# Fitting a minibinder to a peptidyl-prolyl isomerase

The starting design is an 82-residue minibinder that lays its beta sheet against a helix and neighboring loops of a eukaryotic peptidyl-prolyl cis-trans isomerase.

Target: MDFVAGGRELGRVTIELRADVVPVACENFRQLCTGERGKSKKTGVKLKYQGTKLHRVVADKYIIGGDLNRGDGNHSESALGTATGKFPDENFLLRHTGPGVLGMVNLGPNTNGSQFYITTAETEWMDSKSVVIGAVIDQASLDTLFLLERLGTDWGALKRPIFISNAGQQDRK

Starting design: QLPVTGRPVYDAGRYQAYLYPREDGTYRVVLLDVEARAPNEPRFQSLVVKPGDDLSRILERFSALTGDQRERIKAQLERLIQ

Structure prediction before any mutation:
């Protein structure tokens, strides 16, 4: 799985999803990358990451995106078609072991939707509280992440807008 | 942030180390394990260092490396961090 952030000038982040550990959560993320579900029948938003923006970038912690609506952090909707637009914490078997960890943002137990974070440091305090679903695969992805991190602040505000210009799925070689 | 040299400061096949300058004058040292595959086996680990730090002590946090590997990384960091 991979996606591009901030257009071509900021770079690409390529992620391996651990569908062997968290298959349901990974399928949700994959479908939001491909956009294959189209629009939500519940909310009318496009169930896709492409064209959306990052809404929080916290220096030395993580980047956060996946608001599919206004990009202010108030919308989080799963691609899985659940009644609430949320889905359960599948498990907490994957830990926050270093930079480049992909996890799902939540508002408490069993509130996973579309919002995600990618770490720029080890964030072990998040273990067993947020569902980890994958990690970046290469140094080029980390280069991109650290460029994105520079556009954030200690409190999470962005110095300038960052958009996901493209998102998609690649097969493993 | 781009690596200081644009390539790893240490490369022994399985483990590569990269150095990234930060805006505040500190540096991020990133360890890549190219063979990491198991759940929770970290592909990337990072540490923050600055000129004057006790690099031997800080690099002990890269516990998968041998002492010789840590010393080789330390030597490169001492040359590059100013």
């Amino acid at each position: 799985m991979d996606f591009v952030a901030g257009g071509r000038e900021l770079g690409r982040v390529t992620i391996e999803l651990r569908a062997d550990v968290v298959p349901v959560a990974c399928e949700n993320f994959r479908q939001l990358c491909t956009g294959e579900r189209g629009k939500s029948k519940k909310t009318g938003v496009k169930l896709k990451y492409q064209g959306t923006k990052l809404h929080r970038v916290v220096a030395d912690k993580y980047i956060i995106g996946g608001d599919l609506n206004r990009g202010d952090g108030n919308h989080s909707e799963s691609a899985l078609g659940t009644a609430t637009g949320k889905f359960p914490d599948e498990n907490f078997l994957l830990r926050h072991t270093g930079p480049g960890v992909l996890g799902m943002v939540n508002l408490g137990p069993n509130t996973n939707g579309s919002q995600f974070y990618i770490t720029t440091a080890e964030t072990e305090w998040m273990d067993s509280k947020s569902v980890v679903i994958g990690a970046v695969i290469d140094q080029a992805s980390l280069d991109t992440l650290f460029l994105l991190e520079r556009l954030g602040t200690d409190w999470g505000a962005l110095k300038r807008p960052i958009f996901i210009s493209n998102a998609g799925q690649q097969d493993r070689k | 942030q781009l690596p200081v040299t644009g390539r790893p400061v240490y490369d022994a096949g399985r483990y590569q180390a990269y150095l990234y300058p930060r805006e505040d004058g500190t540096y991020r040292v990133v360890l890549l394990d190219v063979e990491a595959r198991a759940p929770n086996e970290p592909r990337f680990q990072s540490l923050v260092v600055k000129p004057g730090d006790d690099l031997s002590r800080i690099l002990e946090r890269f516990s998968a490396l041998t002492g010789d590997q840590r010393e080789r990384i330390k030597a490169q960091l001492e040359r590059l961090i100013q």

On the binder, Tyr20, Arg28 and Val30 gather around the target's helical Phe146, while Phe44 rests beside target Pro99. Salt bridges and loop contacts extend the interface. Every structure here is predicted, and every outcome comes from a model scoring those structures, with nothing measured. Each step changes the running best, initially the starting design.

## The sheet and its connecting loops

Q: Step 1 is P21Y/R28F/P42H. Binder Arg28 forms salt bridges with target Asp60 and Glu149 and leans on Phe146, while Pro21 and Pro42 only graze target Arg150 and Thr97. What happens?

A: Predicted binding is much weaker, and the model finds no reliable pose. Phenylalanine cannot pair with the two acids, a plausible cost, though either proline change may contribute.

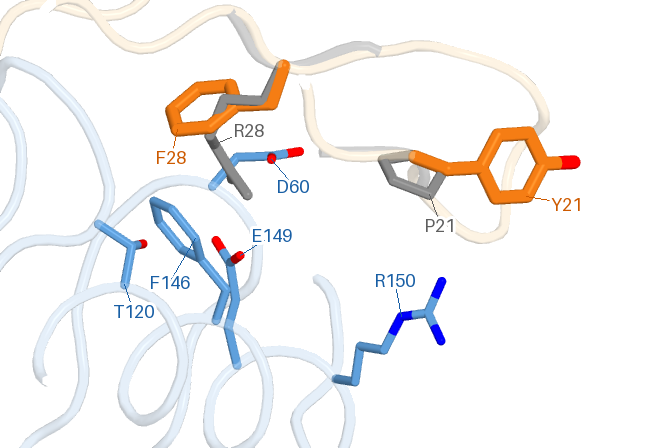
R28F and P21Y laid onto the earlier pose near target Asp60, Phe146, Glu149 and Arg150, with old side chains gray, new ones orange and target residues blue. In every panel, a dashed line is a polar contact in that particular model; the text goes by what most predictions agree on, which may be fewer bonds.

Q: Binder Glu23 forms a salt bridge with target Lys159, and Asn40 hydrogen-bonds to the backbone of target Leu93 and Arg95. How does step 2, E23Q/N40V, fare?

A: It is inferior by the score. Gln23 holds the target lysine with only a hydrogen bond, and Val40, lacking an amide side chain, merely brushes the target. These losses probably outweigh a new salt bridge from binder Arg37 to target Glu16.

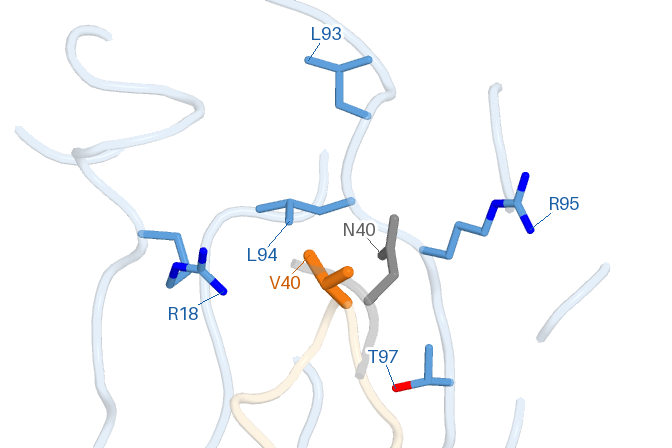
N40V beside target Arg18, Leu93, Leu94, Arg95 and Thr97.

Q: Step 3, N40H/R43Q/Q45H, changes the same asparagine, along with binder Arg43, which lies against target Ile137, and Gln45, which skims Thr97 and Pro99. What is the effect?

A: The predicted effect is strongly negative, with no dependable pose. Histidine may not reproduce the asparagine's hydrogen bonds, but the three changes cannot be separated.

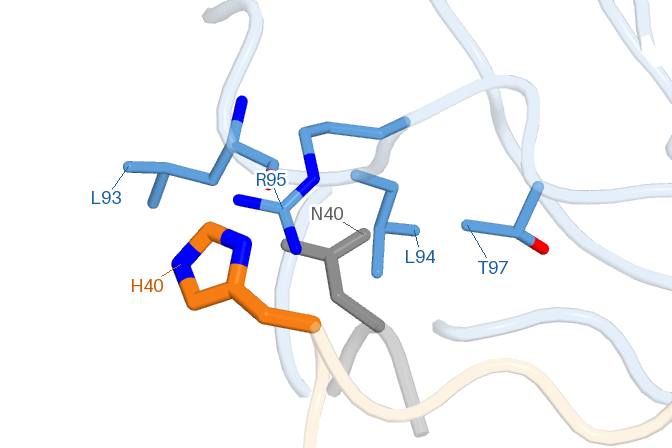
N40H near target Leu93, Leu94, Arg95 and Thr97.

## Across the face of the sheet

Q: Binder Arg22 and Arg28 both pair with target Asp60, and Arg28 also reaches Glu149. What does R22L/R28E do in step 4?

A: It is predicted to diminish binding sharply, and placement becomes uncertain. Removing both positive charges and setting a glutamate near two target acids likely turns attraction into repulsion.

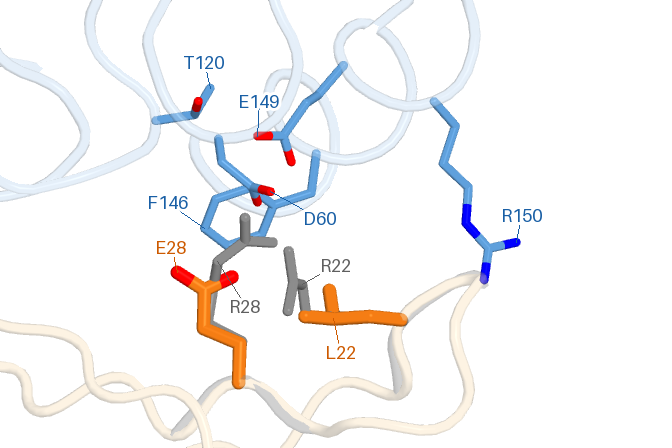
R28E and R22L laid onto the earlier pose near target Asp60, Phe146 and Glu149.

Q: Step 5 is R28N/R43M/F44N. Besides changing the binder arginines facing the target's acids and Ile137, it replaces Phe44, which contacts target Pro99, Val136 through Gln139, and Leu142. How does it compare?

A: It is far inferior by the score and has no trustworthy pose. Asparagine seems poorly suited to both sites, being uncharged at 28 and small and polar at 44.

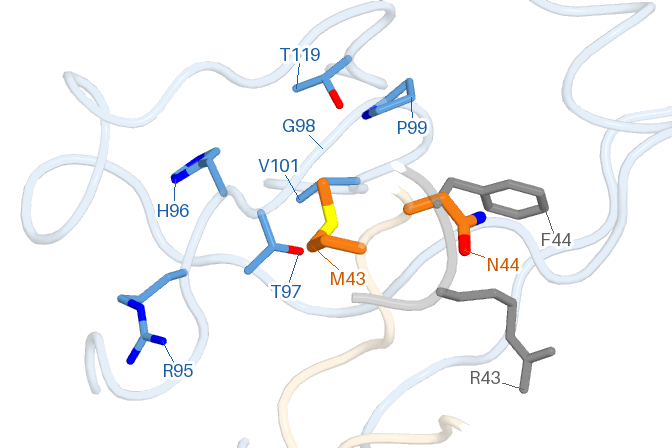
F44N and R43M laid onto the earlier pose near target Thr97, Gly98 and Pro99.

Q: In step 6, Y18N/R22P/R28S replaces binder Tyr18, which rests on target Gln139, and both arginines that meet target Asp60. What follows?

A: The combination is computed to be highly unfavorable, and the model cannot place it confidently. Neither proline nor serine can make salt bridges, and proline may also distort the strand.

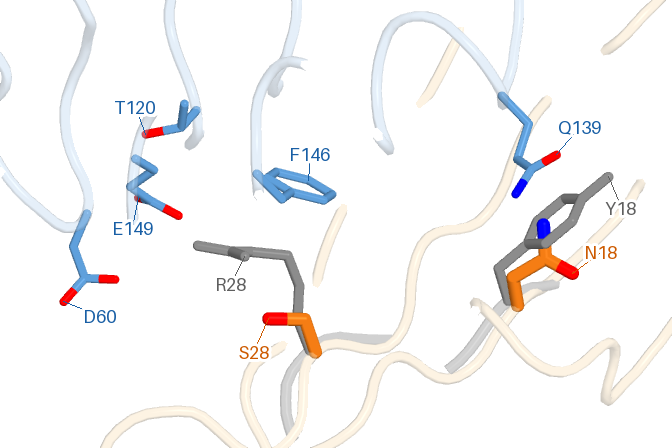
R28S and Y18N laid onto the earlier pose near target Asp60, Gln139, Phe146 and Glu149.

Q: Binder Tyr20 hydrogen-bonds to target Asp143 and sits against Phe146, while Phe44 covers the patch around target Pro99. What comes of step 7, Y20M/F44Y?

A: Predicted binding is far weaker, with no settled pose. Methionine gives up the ring and hydroxyl at 20, while tyrosine may force a hydroxyl into largely nonpolar surroundings at 44.

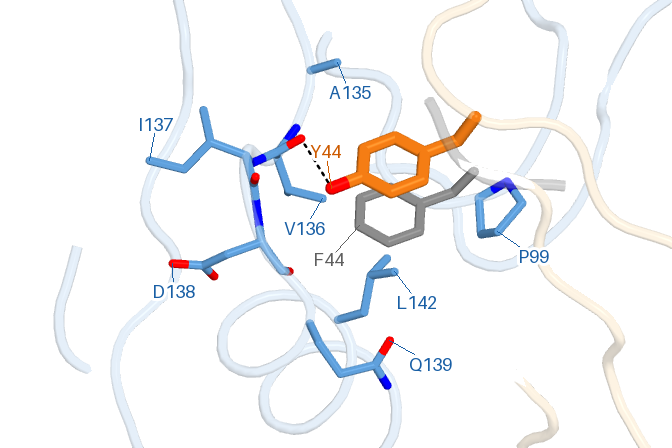
F44Y among target Pro99, Val136, Ile137 and Leu142.

## The N-terminus and the wider interface

Q: Step 8 is Q1Y/Y18T/R22Y. Binder Gln1 touches target Phe146 and Arg150, Tyr18 touches Gln139, and Arg22 pairs with Asp60. Where does this lead?

A: The predicted effect is negative. Tyr1 finds target Leu10, Leu147 and Arg160, Thr18 hydrogen-bonds to Gln139, and binder Val4 joins the target helix. However, Tyr22 makes no salt bridge, and binder Asn40 and Arg43 lose contacts, which may cost more than the additions bring.

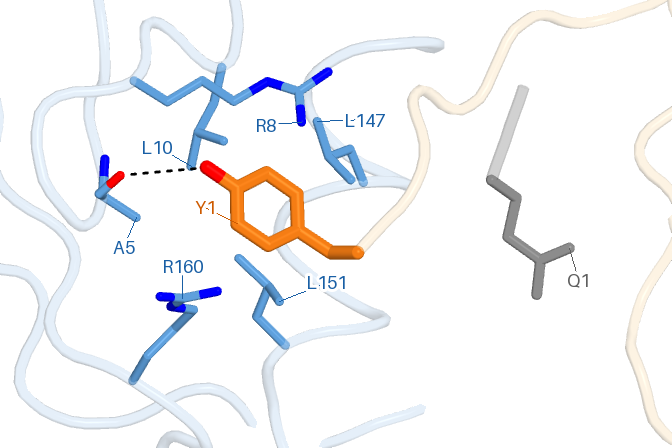
Q1Y near target Leu10, Leu147 and Arg160, with the old binder laid onto the new pose.

Q: What about R28I/R37Y in step 9? Binder Arg28 spans target Asp60 and Glu149, and Arg37 has a backbone hydrogen bond with target Arg18.

A: The pair is computed to be unfavorable, and its pose is unreliable. Isoleucine could plausibly cover target Phe146 but offers the acids no charge. The tyrosine's share is unknown.

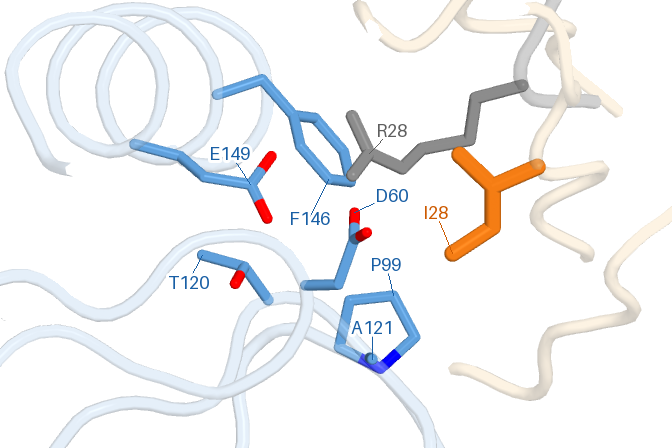
R28I near target Asp60, Phe146 and Glu149.

Q: Step 10, R43Q/F44K/Q45R, changes three consecutive binder residues: Arg43 on target Ile137, Phe44 between Pro99 and Leu142, and Gln45 lightly on Thr97. What is the result?

A: The changes are predicted to diminish binding greatly, and no convincing pose emerges. Partly burying lysine's charge among nonpolar residues is a likely penalty.

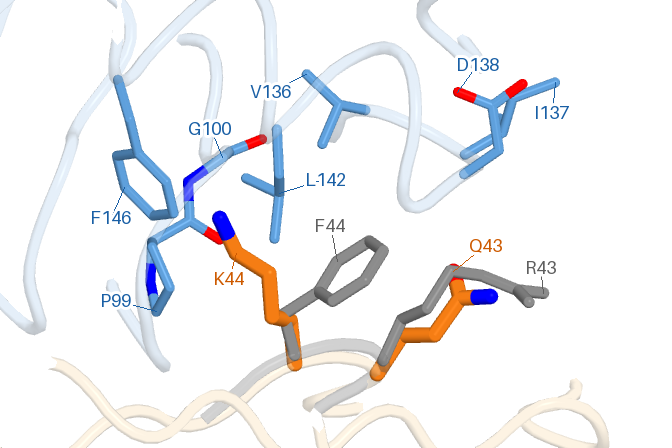
F44K and R43Q laid onto the earlier pose near target Pro99, Val136, Ile137 and Leu142.

Q: R28S/A38G/R43A shortens three binder side chains in step 11. Arg28 meets the target's two acids, Ala38 grazes target Arg18, and Arg43 lies on Ile137. How does it do?

A: It is much inferior by the score, without a credible pose. Every replacement of Arg28 has now fared poorly, which suggests its salt bridges matter, although it never changes alone.

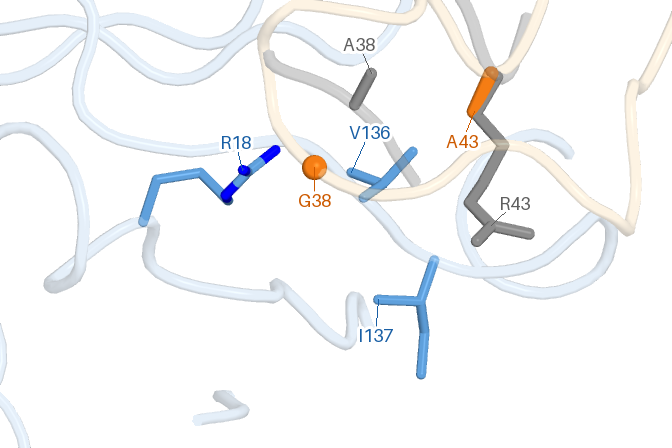
R43A and A38G laid onto the earlier pose near target Arg18, Val136 and Ile137.

Q: Binder Pro3 just brushes target Gln139 and Asp143, and Ala38 is similarly light on target Arg18. What does step 12, P3R/A38R, bring?

A: Predicted binding is stronger, making this the running best. Arg3 forms a salt bridge with target Asp143, while Arg38 stays marginal. Binder Leu2 settles against target Asp143 and Leu147, and Pro21 gains a backbone hydrogen bond with target Arg150. Closer engagement of the helix may explain the gain.

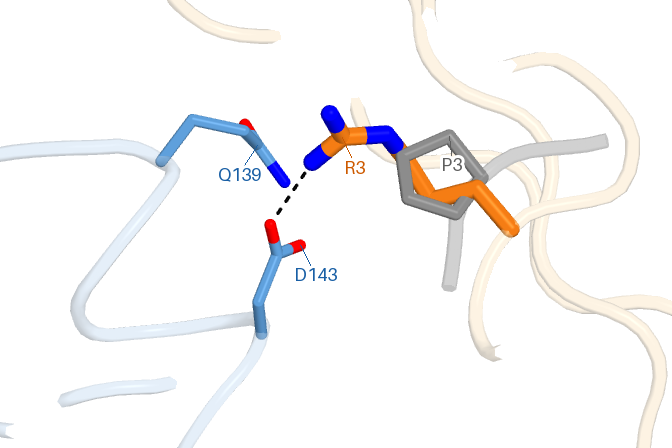
P3R beside target Gln139 and Asp143.

## The strands and positions behind them

Q: Step 13 is P21Q/L32Q/R72Q. Binder Pro21 has that backbone bond with target Arg150, Leu32 skims target Gln139, and Arg72 has no steady target contact. How does it compare?

A: The predicted effect is about neutral, so the running best stays. The glutamines behave much like their predecessors, as might be expected where side chains do little. Binder Arg43 gains a salt bridge with target Glu16, while Leu2 leaves target Asp143.

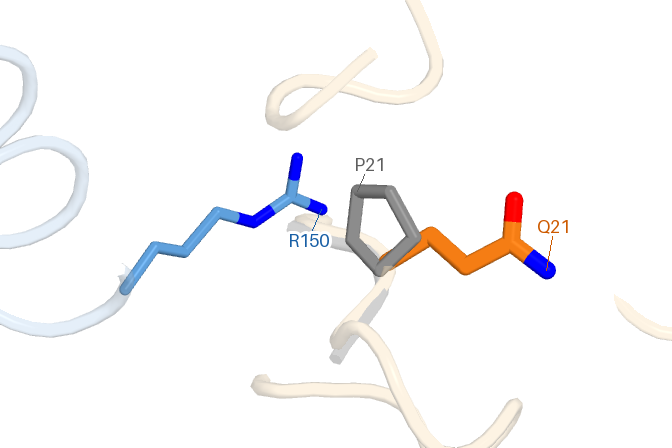
P21Q next to target Arg150.

Q: In step 14, Y20F/F44Y removes one hydroxyl and adds another. Binder Tyr20 now hydrogen-bonds to target Gln139 and Asp143, and Phe44 still lies by target Pro99. What happens?

A: The swap is computed to be very unfavorable, and the pose is uncertain. Phe20 cannot make those side-chain bonds, and Tyr44 may be too large or polar. Both steps with Tyr44 also change Tyr20, so the blame remains unresolved.

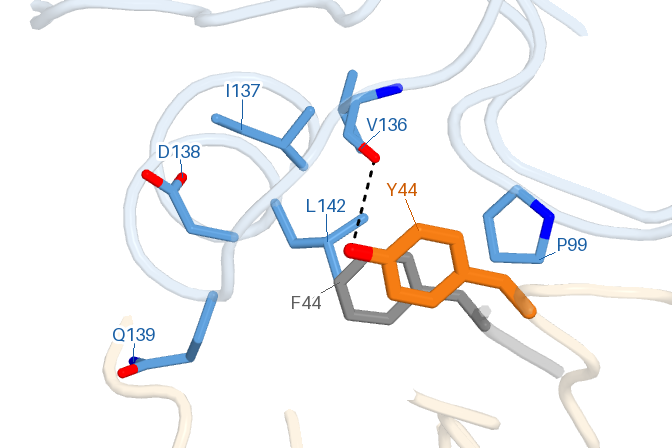
F44Y near target Pro99, Val136, Gln139 and Leu142.

Q: Step 15, P21Q/L32Q/P51A, revisits binder Pro21 by target Arg150 and Leu32 by target Gln139, adding a change at Pro51, which has no lasting target contact. What is the outcome?

A: It is superior by the score and becomes the running best. Gln21 keeps the backbone bond, Gln32 grazes target Ile137 through Gln139, and binder Arg43 again pairs with target Glu16. The contacts do not explain the difference from step 13, since neither position 51 nor 72 steadily touches the target.

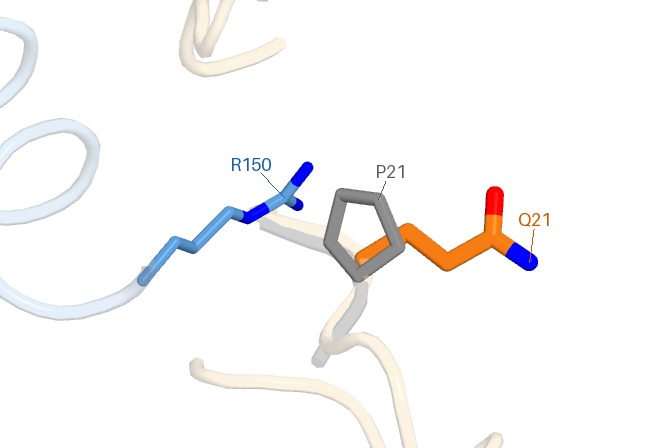
P21Q alongside target Arg150.

Q: What does Y20K/Q21M/Q45N do in step 16? Binder Tyr20 engages target Gln139, Asp143 and Phe146, Gln21 bonds to Arg150 through backbone, and Gln45 skims Thr97 and Pro99.

A: The predicted effect is heavily negative, leaving no reliable pose. Lysine could in principle pair with target Asp143, but it probably cannot replace tyrosine's combination of ring and hydroxyl.

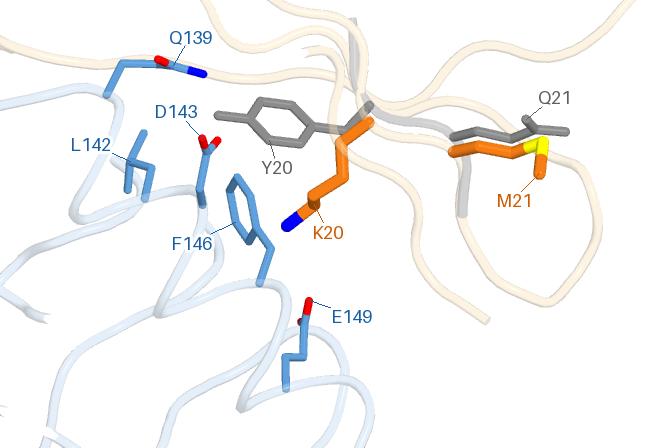
Y20K and Q21M laid onto the earlier pose near target Gln139, Asp143 and Phe146.

## The N-terminal loop and the Pro99 patch

Q: Step 17 is L2E/R3P/F44L. Binder Leu2 rests on target Leu147, Arg3 no longer has a steady partner, and Phe44 covers target Pro99, Val136 through Gln139, and Leu142. How does it fare?

A: It is predicted to boost binding and takes over as the running best. Leu44 nestles against target Pro99, Gly100, Val136 and Leu142 and makes a backbone hydrogen bond with Thr97. Glu2 and Pro3 hardly engage, but binder Gln1 reaches target Leu147 and Leu151, and Gly6 bonds to target Gln139. Binder Pro39 and Asn40 lose contacts. A smaller nonpolar side chain may let the strand sit closer, though the N-terminal changes could share the credit.

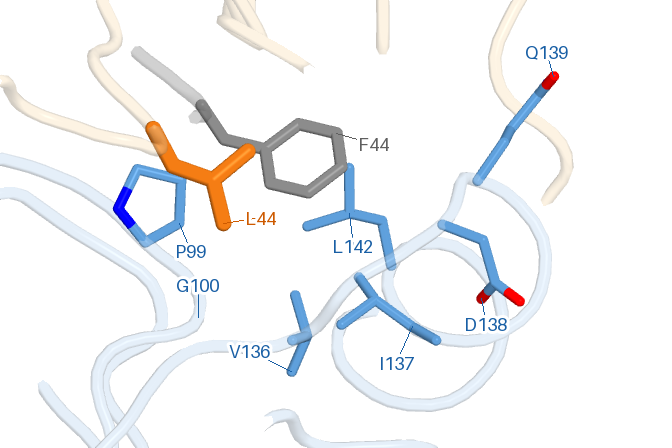
F44L among target Pro99, Gly100, Val136 and Leu142.

Q: Binder Glu2 only grazes target Leu147, and Pro8 has no steady target contact. What comes of step 18, E2D/P8S?

A: The pair is computed to be favorable and is carried forward. Asp2 and Ser8 remain just as peripheral, while binder Tyr18 gains contact with target Leu142 and Gln1 leaves Leu147. The contacts offer no clear reason for the gain.

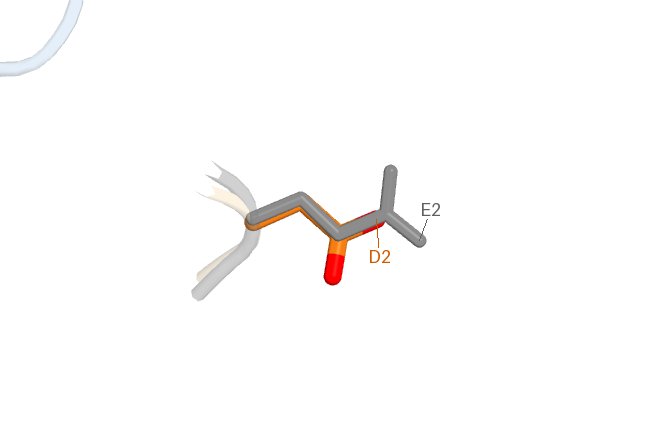
E2D, with no target residue close enough to be drawn.

## What the target wants

The design from step 18 is the overall best, with a confidently modelled interface and much stronger predicted binding than the start. It carries L2D/P8S/P21Q/L32Q/A38R/F44L/P51A, with position 3 back to proline.

Final design: QDPVTGRSVYDAGRYQAYLYQREDGTYRVVLQDVEARRPNEPRLQSLVVKAGDDLSRILERFSALTGDQRERIKAQLERLIQ

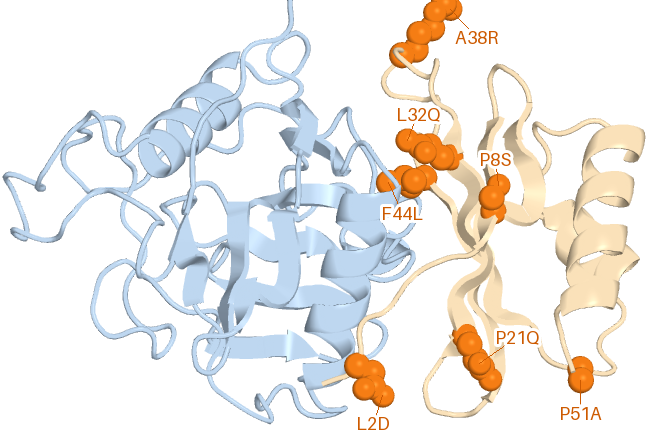
The final complex, with the target pale blue, the binder pale orange and side chains that differ from the start as orange spheres.

Because the changes come in groups, preferences at single positions are inferences. The predictions favor keeping binder Arg22 and Arg28 at target Asp60, with Arg28 also reaching Glu149. They favor tyrosine at binder position 20, its ring against target Phe146 and its hydroxyl toward Asp143. Binder position 44 suits a nonpolar side chain beside target Pro99 and Val136, with leucine in the best design.

Around this core, the best design lays binder Val4, Gly6 and Tyr18 along the target helix, and adds salt bridges from binder Arg37 and Arg43 to target Glu16 and from Arg61 to target Glu122. Peripheral binder positions such as 2, 8, 32, 38 and 51 appear to leave room for variation. The predictions argue against neutral or acidic replacements for the arginines facing target Asp60, against giving up binder Tyr20, and against polar or charged groups at position 44.